Researcher: The target is a phosphonate metabolism protein from unclassified Paracoccaceae.

Target sequence: MNFSRYAIYYIPDLPLFQIGSDWLGWNSITGQDTLLSADHHRITDRPRKYGFHATVKPPFSLASNSTLGELQNAFHAFCATVSPATGGTLKISRLGRFLAMTQDVQSNEVTELAASTVSHFDKFRAPQSDQDIEKRRQRRLTPEQDALMLRWGYPYVMQEFKFHMTLTGPLQNDEIDTIKHDANTRFQEFLGQPLKIASLALLGEDSDSGRFHVINKLSLQM

Starting minibinder: MEEDPEIFINTYLDLEEKLKNGELTKEFIDSLFAERGGESAEDQLKNMDSSELIRVYDAFLASR

Folding the sequences together gives this model.
């Protein structure tokens, strides 16, 4: 399997990860699809390839002077030294035309964990092409977001980082309430519980399928 | 062409944060759309399509 990009995600422990994987139709740990009804397949199409996750360091191309083995060694060392982060309580939120699992309030611990991860692994990121920069600027960014995009290869990092675990692609307004109710039922055991990031996962994007696969999932320093 | 769903999610979350901290107001949003009365600013954002959301974001940036 050849990986085109890598990412560092939060991936929940079982049973939440299995429930989220079955909801999306892709399990990034086992590399298996779940058969979905046509309607459920349609609404989860966009997030499915990533698996159930929150982005901590967004997908990046590996720097030409780095190997996967070096990235894995650095990931192991990083996770051995970084403490778990506790966030706010989990809920399912309507974010315009999308549904995602979010926190009621994002904690400084979660923000700092994500920022540390982006900063620590930036040396493994290949530089953005001028085309990548141009494409990202086709959407307006704040001056702060543009500066972060130039520095870190992505605009929604550091102080602009907002934790979420995407549940759907864009929905039509007349279906959102029904689907949100279904999601609330499916995930009800975990709603109202604190977010605890006690592990991180290194993932690779399969160059053939575009699906993300967990390479390593490691506990953080207790 | 919808390029990056994460762009729209992050745009929404940024506007929501700006509402909560007072940088973005219901009055500002209402000034961009002829008739939205009766809804909270939060409900207005939830119901916006991608073009409406981008319009609010662009107008907010231009106002700074």
């Amino acid at each position: 399997m050849n990986f085109s990009r890598y990412a560092i995600y939060y991936i929940p422990d079982l049973p939440l990860f299995q429930i989220g994987s079955d909801w999306l139709g892709w399990n990034s740990i086992t590399g298996q699809d779940t058969l979905l009804s046509a309607d459920h397949h349609r609404i989860t199409d966009r997030p499915r390839k990533y698996g159930f996750h929150a982005t901590v360091k967004p997908p990046f191309s590996l720097a030409s002077n780095s190997t996967l083995g070096e990235l894995q060694n650095a990931f192991h060392a990083f996770c051995a030294t970084v403490s778990p982060a506790t966030g706010g309580t989990l809920k399912i939120s309507r974010l315009g035309r999308f549904l995602a699992m979010t926190q009621d309030v994002q904690s400084n611990e979660v923000t700092e964990l994500a920022a540390s991860t982006v900063s620590h692994f930036d040396k493994f990121r290949a530089p953005q092409s001028d085309q990548d920069i141009e494409k990202r600027r086709q959407r307006r960014l704040t001056p702060e977001q543009d500066a972060l995009m130039l520095r870190w290869g992505y605009p929604y990092v550091m102080q602009e980082f907002k934790f979420h675990m995407t549940l759907t692609g864009p929905l039509q307004n007349d279906e959102i309430d029904t689907i949100k109710h279904d999601a609330n039922t499916r995930f009800q055991e975990f709603l109202g519980q604190p977010l605890k990031i006690a592990s991180l996962a290194l993932l690779g994007e399969d160059s053939d399928s575009g699906r993300f696969h967990v390479i390593n999932k490691l506990s953080l320093q207790m | 062409m919808e390029e990056d769903p994460e762009i729209f999610i992050n745009t929404y979350l940024d506007l929501e944060e700006k509402l909560k901290n007072g940088e973005l107001t219901k009055e500002f949003i209402d000034s961009l759309f002829a008739e939205r009365g009766g809804e909270s600013a939060e409900d207005q954002l939830k119901n916006m399509d991608s073009s409406e959301l981008i319009r609010v974001y662009d107008a907010f940036l231009a106002s700074r």

Modeller: All structures and binding effects here are inferred by computation rather than measured.

Researcher: Does N47D leave binding unchanged?

Modeller: Yes, predicted binding is about the same. In binder helix 3, N47 hydrogen-bonds to target R94, and aspartate turns that into a salt bridge. The charge pairing brings no evident advantage, so the starting design remains the current lead.

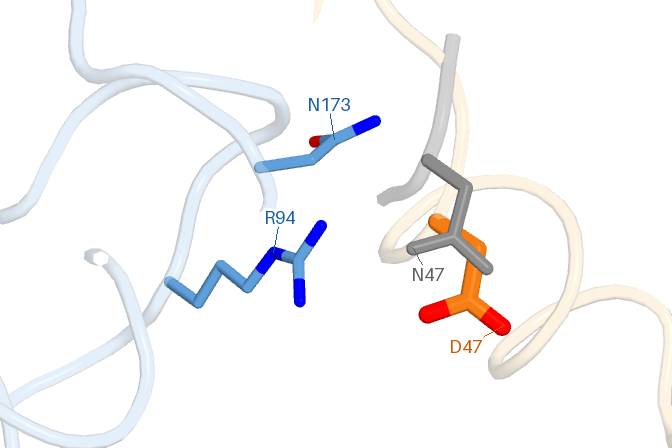
N47D near target R94 and N173, with the old side chain gray, the new one orange and target residues blue. The close-ups each come from a single predicted structure, whose polar contacts are dashed; the discussion ignores those that don't recur across predictions.

Researcher: Does D49P reduce binding to the target?

Modeller: No, modelled binding holds. Either residue in this binder loop only grazes target R97. Binder N47 gains contacts with target R97 and N173, while binder E6 loses its hydrogen bond to target T166 and binder E17 its salt bridge to target K162. These shifts may cancel, and D49 stays.

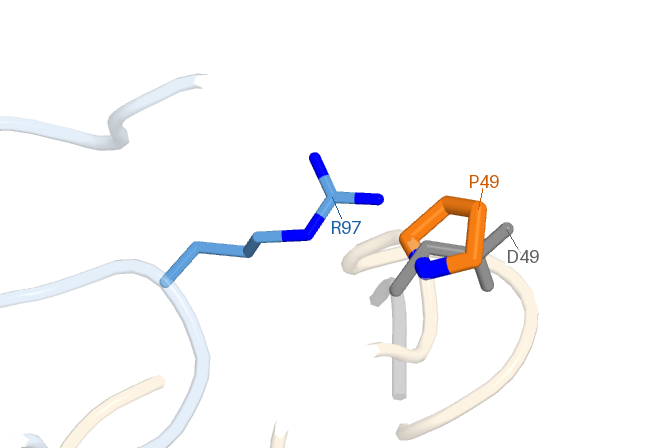
D49P beside target R97.

Researcher: In what direction, if any, would N10S move binding?

Modeller: Downward, by prediction. Both side chains rest against target Y156 from binder helix 1, but the smaller serine may cover the ring less well. New contacts elsewhere, including a hydrogen bond from binder T11 to that tyrosine, apparently do not compensate. The current lead keeps N10.

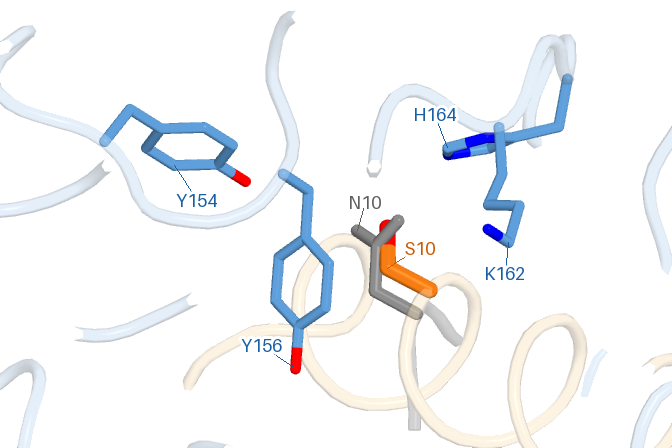
N10S among target Y154, Y156, K162 and H164.

Researcher: Does I54D leave binding unchanged?

Modeller: Yes, essentially unchanged in the model. I54, in binder helix 4, lies against target R139, whereas aspartate forms a salt bridge with it. Arginine offers both a hydrocarbon stem and a charged tip, so one interaction may substitute for the other. The mutation is not kept.

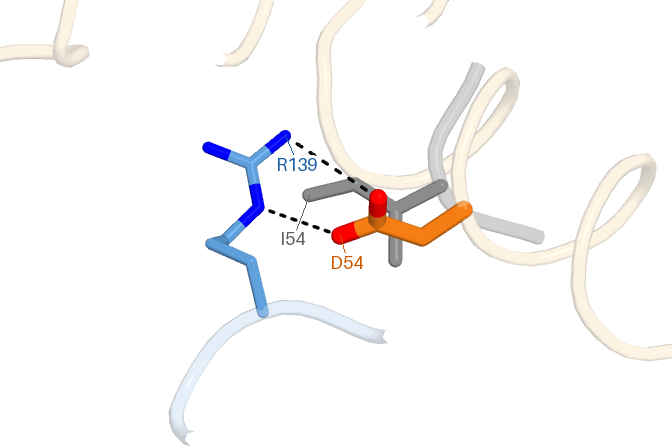
I54D next to target R139.

Researcher: Does I9L reduce binding?

Modeller: Yes, it reduces predicted binding. From binder helix 1, I9 nestles against target F98, H164 and T166. Leucine trades the H164 contact for target L95, and binder D58 loses its salt bridge to target R140. Since both side chains are hydrophobic and equal in size, isoleucine's branching probably fits better. I9 stays.

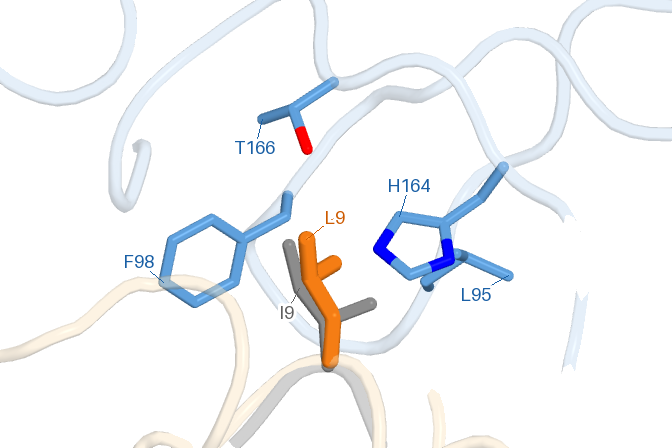
I9L with target L95, F98, H164 and T166.

Researcher: Which way, if any, would D58Y move binding?

Modeller: Downward, the calculations suggest. D58, in binder helix 4, forms a salt bridge with target R140. Tyrosine still leans on that arginine and hydrogen-bonds to its backbone, but gives up the charge pairing, which may be the cost. D58 is retained.

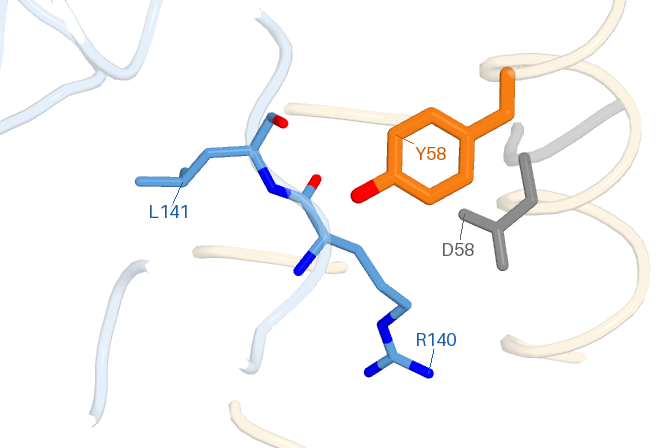
D58Y beside target R140 and L141.

Researcher: Does K46R leave binding unchanged?

Modeller: Yes, computed binding is much the same. This residue in binder helix 3 hydrogen-bonds to target R94 through its own backbone, which either side chain allows. Arginine adds some packing against R94 without clear benefit, so the starting design is still the current lead.

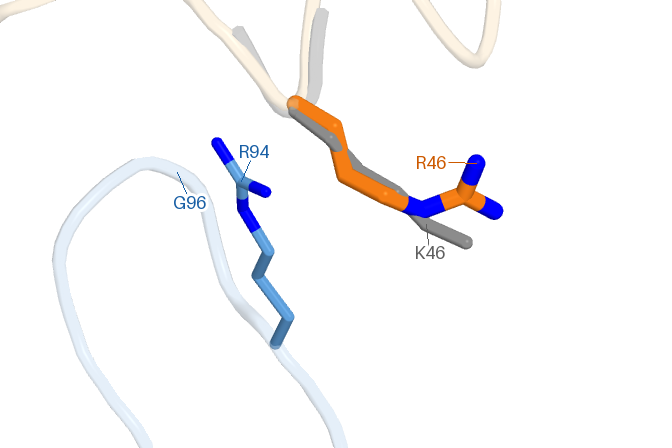
Binder K46R near target R94 and G96.

Researcher: Does F8Y reduce binding to the target?

Modeller: No, it increases predicted binding. F8, in binder helix 1, sits against target F98. Tyrosine preserves that contact, extends to target loop residues G96 and R97, and hydrogen-bonds to the R97 backbone. Its hydroxyl plausibly anchors the ring to the loop. Binder N47 also settles against target N173, although binder P5, E6 and E17 lose some contact with the target. F8Y becomes the current lead.

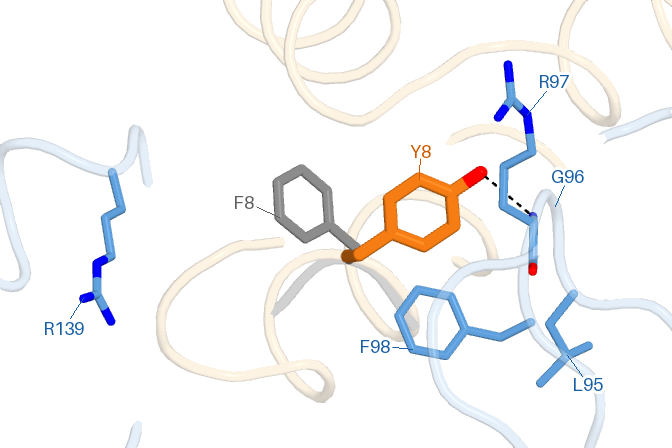
F8Y with target L95, G96, R97, F98 and R139.

Researcher: In what direction, if any, would K46D move binding from there?

Modeller: Sharply downward, by prediction. Aspartate keeps both the backbone hydrogen bond and the packing that binder K46 now has with target R94. Neighbouring binder N47 loses its hold on target N173, while other contacts appear elsewhere. Reversing the charge or shortening the side chain may unsettle this patch, but the contacts do not fully explain so large a drop. K46 stays.

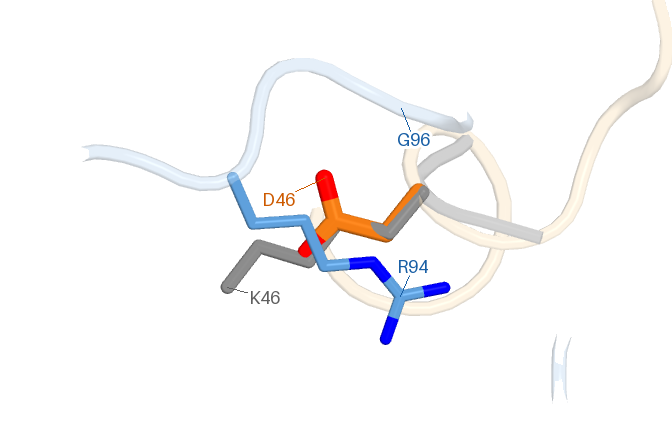
Binder K46D near target R94 and G96.

Researcher: Does N47W leave binding unchanged?

Modeller: No, modelled binding falls steeply. In the current lead, binder N47 hydrogen-bonds to target R94 and, through its own backbone, to target R97 and N173. Tryptophan lies against R94 and N173 but makes none of those bonds. Its bulk probably pushes the binder backbone out of position, and the mutation is dropped.

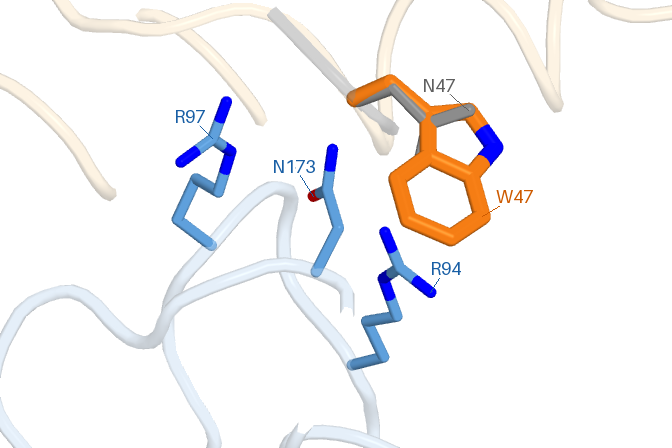
N47W among target R94, R97 and N173.

Researcher: With F8Y in place, does K46R reduce binding?

Modeller: No, binding is expected to hold. The backbone hydrogen bond and packing with target R94 persist, although the new arginine brings its positive charge close to that of R94. Either long, basic side chain seems acceptable, and the current lead keeps lysine.

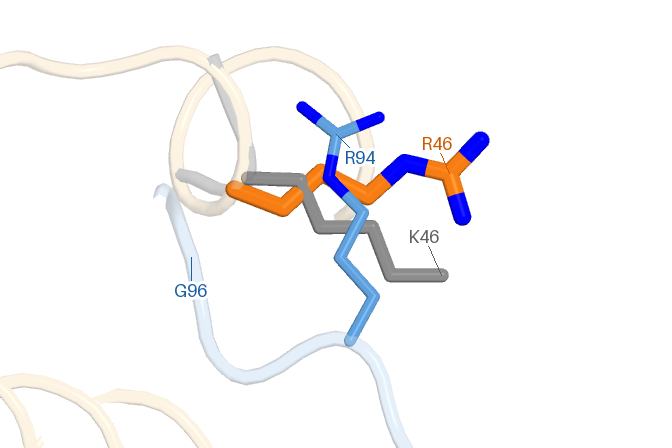
Binder K46R beside target R94 and G96.

Researcher: Which way, if any, would E3L move binding?

Modeller: Upward, in the predictions. E3, in a binder loop, has no lasting contact with the target, and leucine only brushes target R46 and R139. Elsewhere, salt bridges form from binder E2 to target R46 and from binder D14 to target K162, while binder D58 loses its packing against target R140. The benefit may be indirect, since leucine's own contacts explain little. E3L joins F8Y in the current lead.

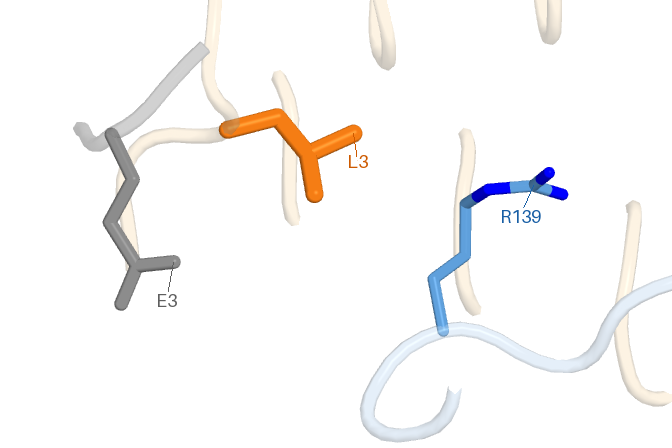
E3L near target R139, with the old binder laid onto the new pose.

Researcher: Does N47Q leave binding unchanged?

Modeller: Yes, predicted binding stays about level. Glutamine loses the hydrogen bond to target R94 but keeps the backbone bonds to target R97 and N173. Set beside the tryptophan step, this suggests that a modest polar residue that leaves the backbone in place matters more than the R94 bond. N47 remains.

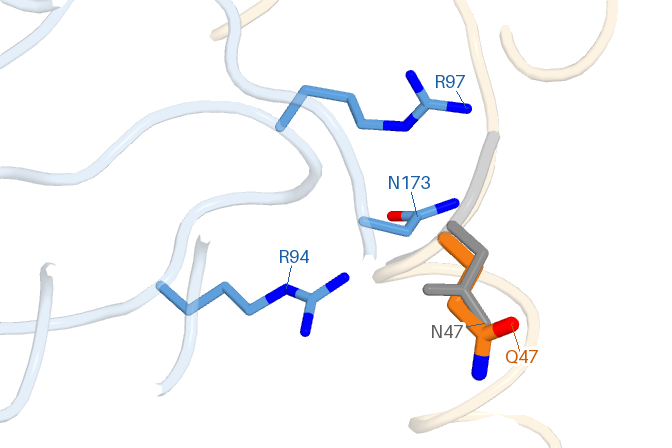
N47Q with target R94, R97 and N173.

Researcher: Does Y12M reduce binding to the target?

Modeller: Yes, computed binding weakens. In binder helix 1, both residues meet target L95 and G96, but flexible methionine may support that surface less well than a flat ring. The salt bridges from binder E2 and D14 also disappear, as does the backbone bond from binder N47 to target N173, despite gains elsewhere. Y12 stays.

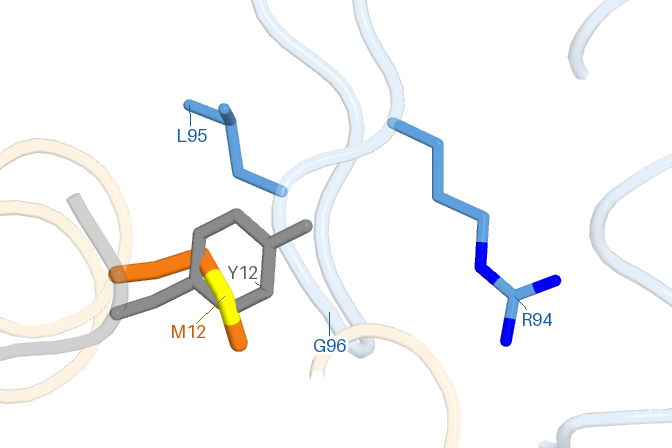
Y12M beside target R94, L95 and G96.

Researcher: In what direction, if any, would A62L move binding?

Modeller: In neither; predicted binding stays put. A62, in binder helix 4, scarcely reaches target R140. Leucine is long enough to rest against it, but extra contact with a flexible arginine may be worth little. The mutation is not carried forward.

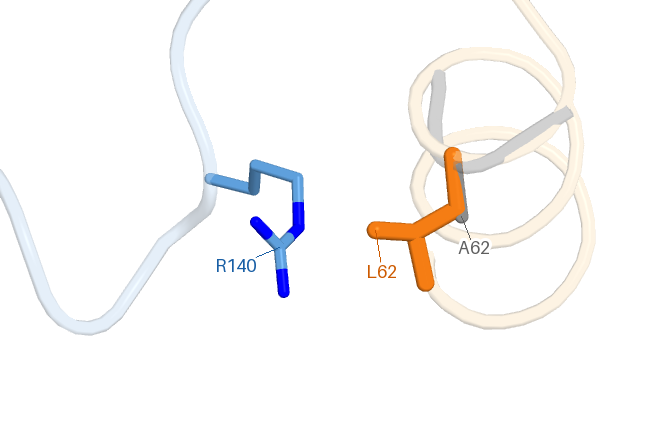
A62L next to target R140.

Researcher: Which design comes out best overall?

Modeller: The one carrying E3L+F8Y, which is predicted to bind far better than the start and has a confidently modelled interface.

Its sequence: MELDPEIYINTYLDLEEKLKNGELTKEFIDSLFAERGGESAEDQLKNMDSSELIRVYDAFLASR

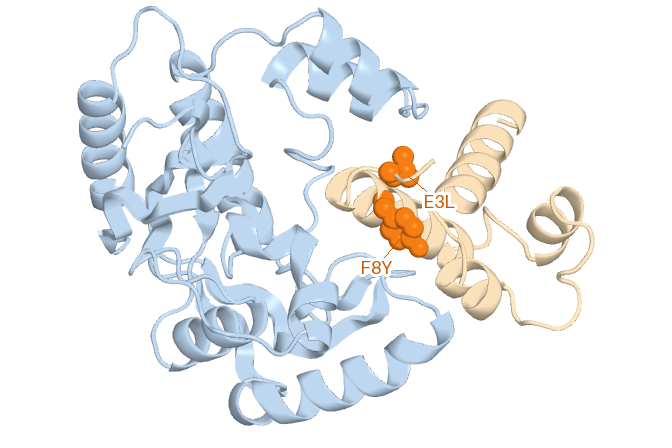
The whole final complex, with the target pale blue, the binder pale orange and the E3L+F8Y side chains as orange spheres.

Researcher: What does this target want from a binder?

Modeller: The predictions favor closely fitted side chains along binder helix 1. That means tyrosine at 8 to cover target F98 and bond to the target R97 backbone, isoleucine at 9 against target F98 and H164, asparagine at 10 against target Y156, and tyrosine at 12 over target L95 and G96. Leucine is preferred to glutamate at binder position 3, with acidic binder E2 and D14 pairing with target R46 and K162.

In binder helix 3, they favor lysine or arginine at 46 and a modest polar residue at 47, where the binder backbone bonds to target R94, R97 and N173. Binder helix 4 tolerates the changes tried at 54 and 62, but does better with aspartate than tyrosine at 58, near target R140.

They argue most strongly against aspartate at binder position 46 and tryptophan at 47, and also against leucine at 9, serine at 10 and methionine at 12. An added salt bridge or hydrophobic contact does not by itself ensure stronger predicted binding.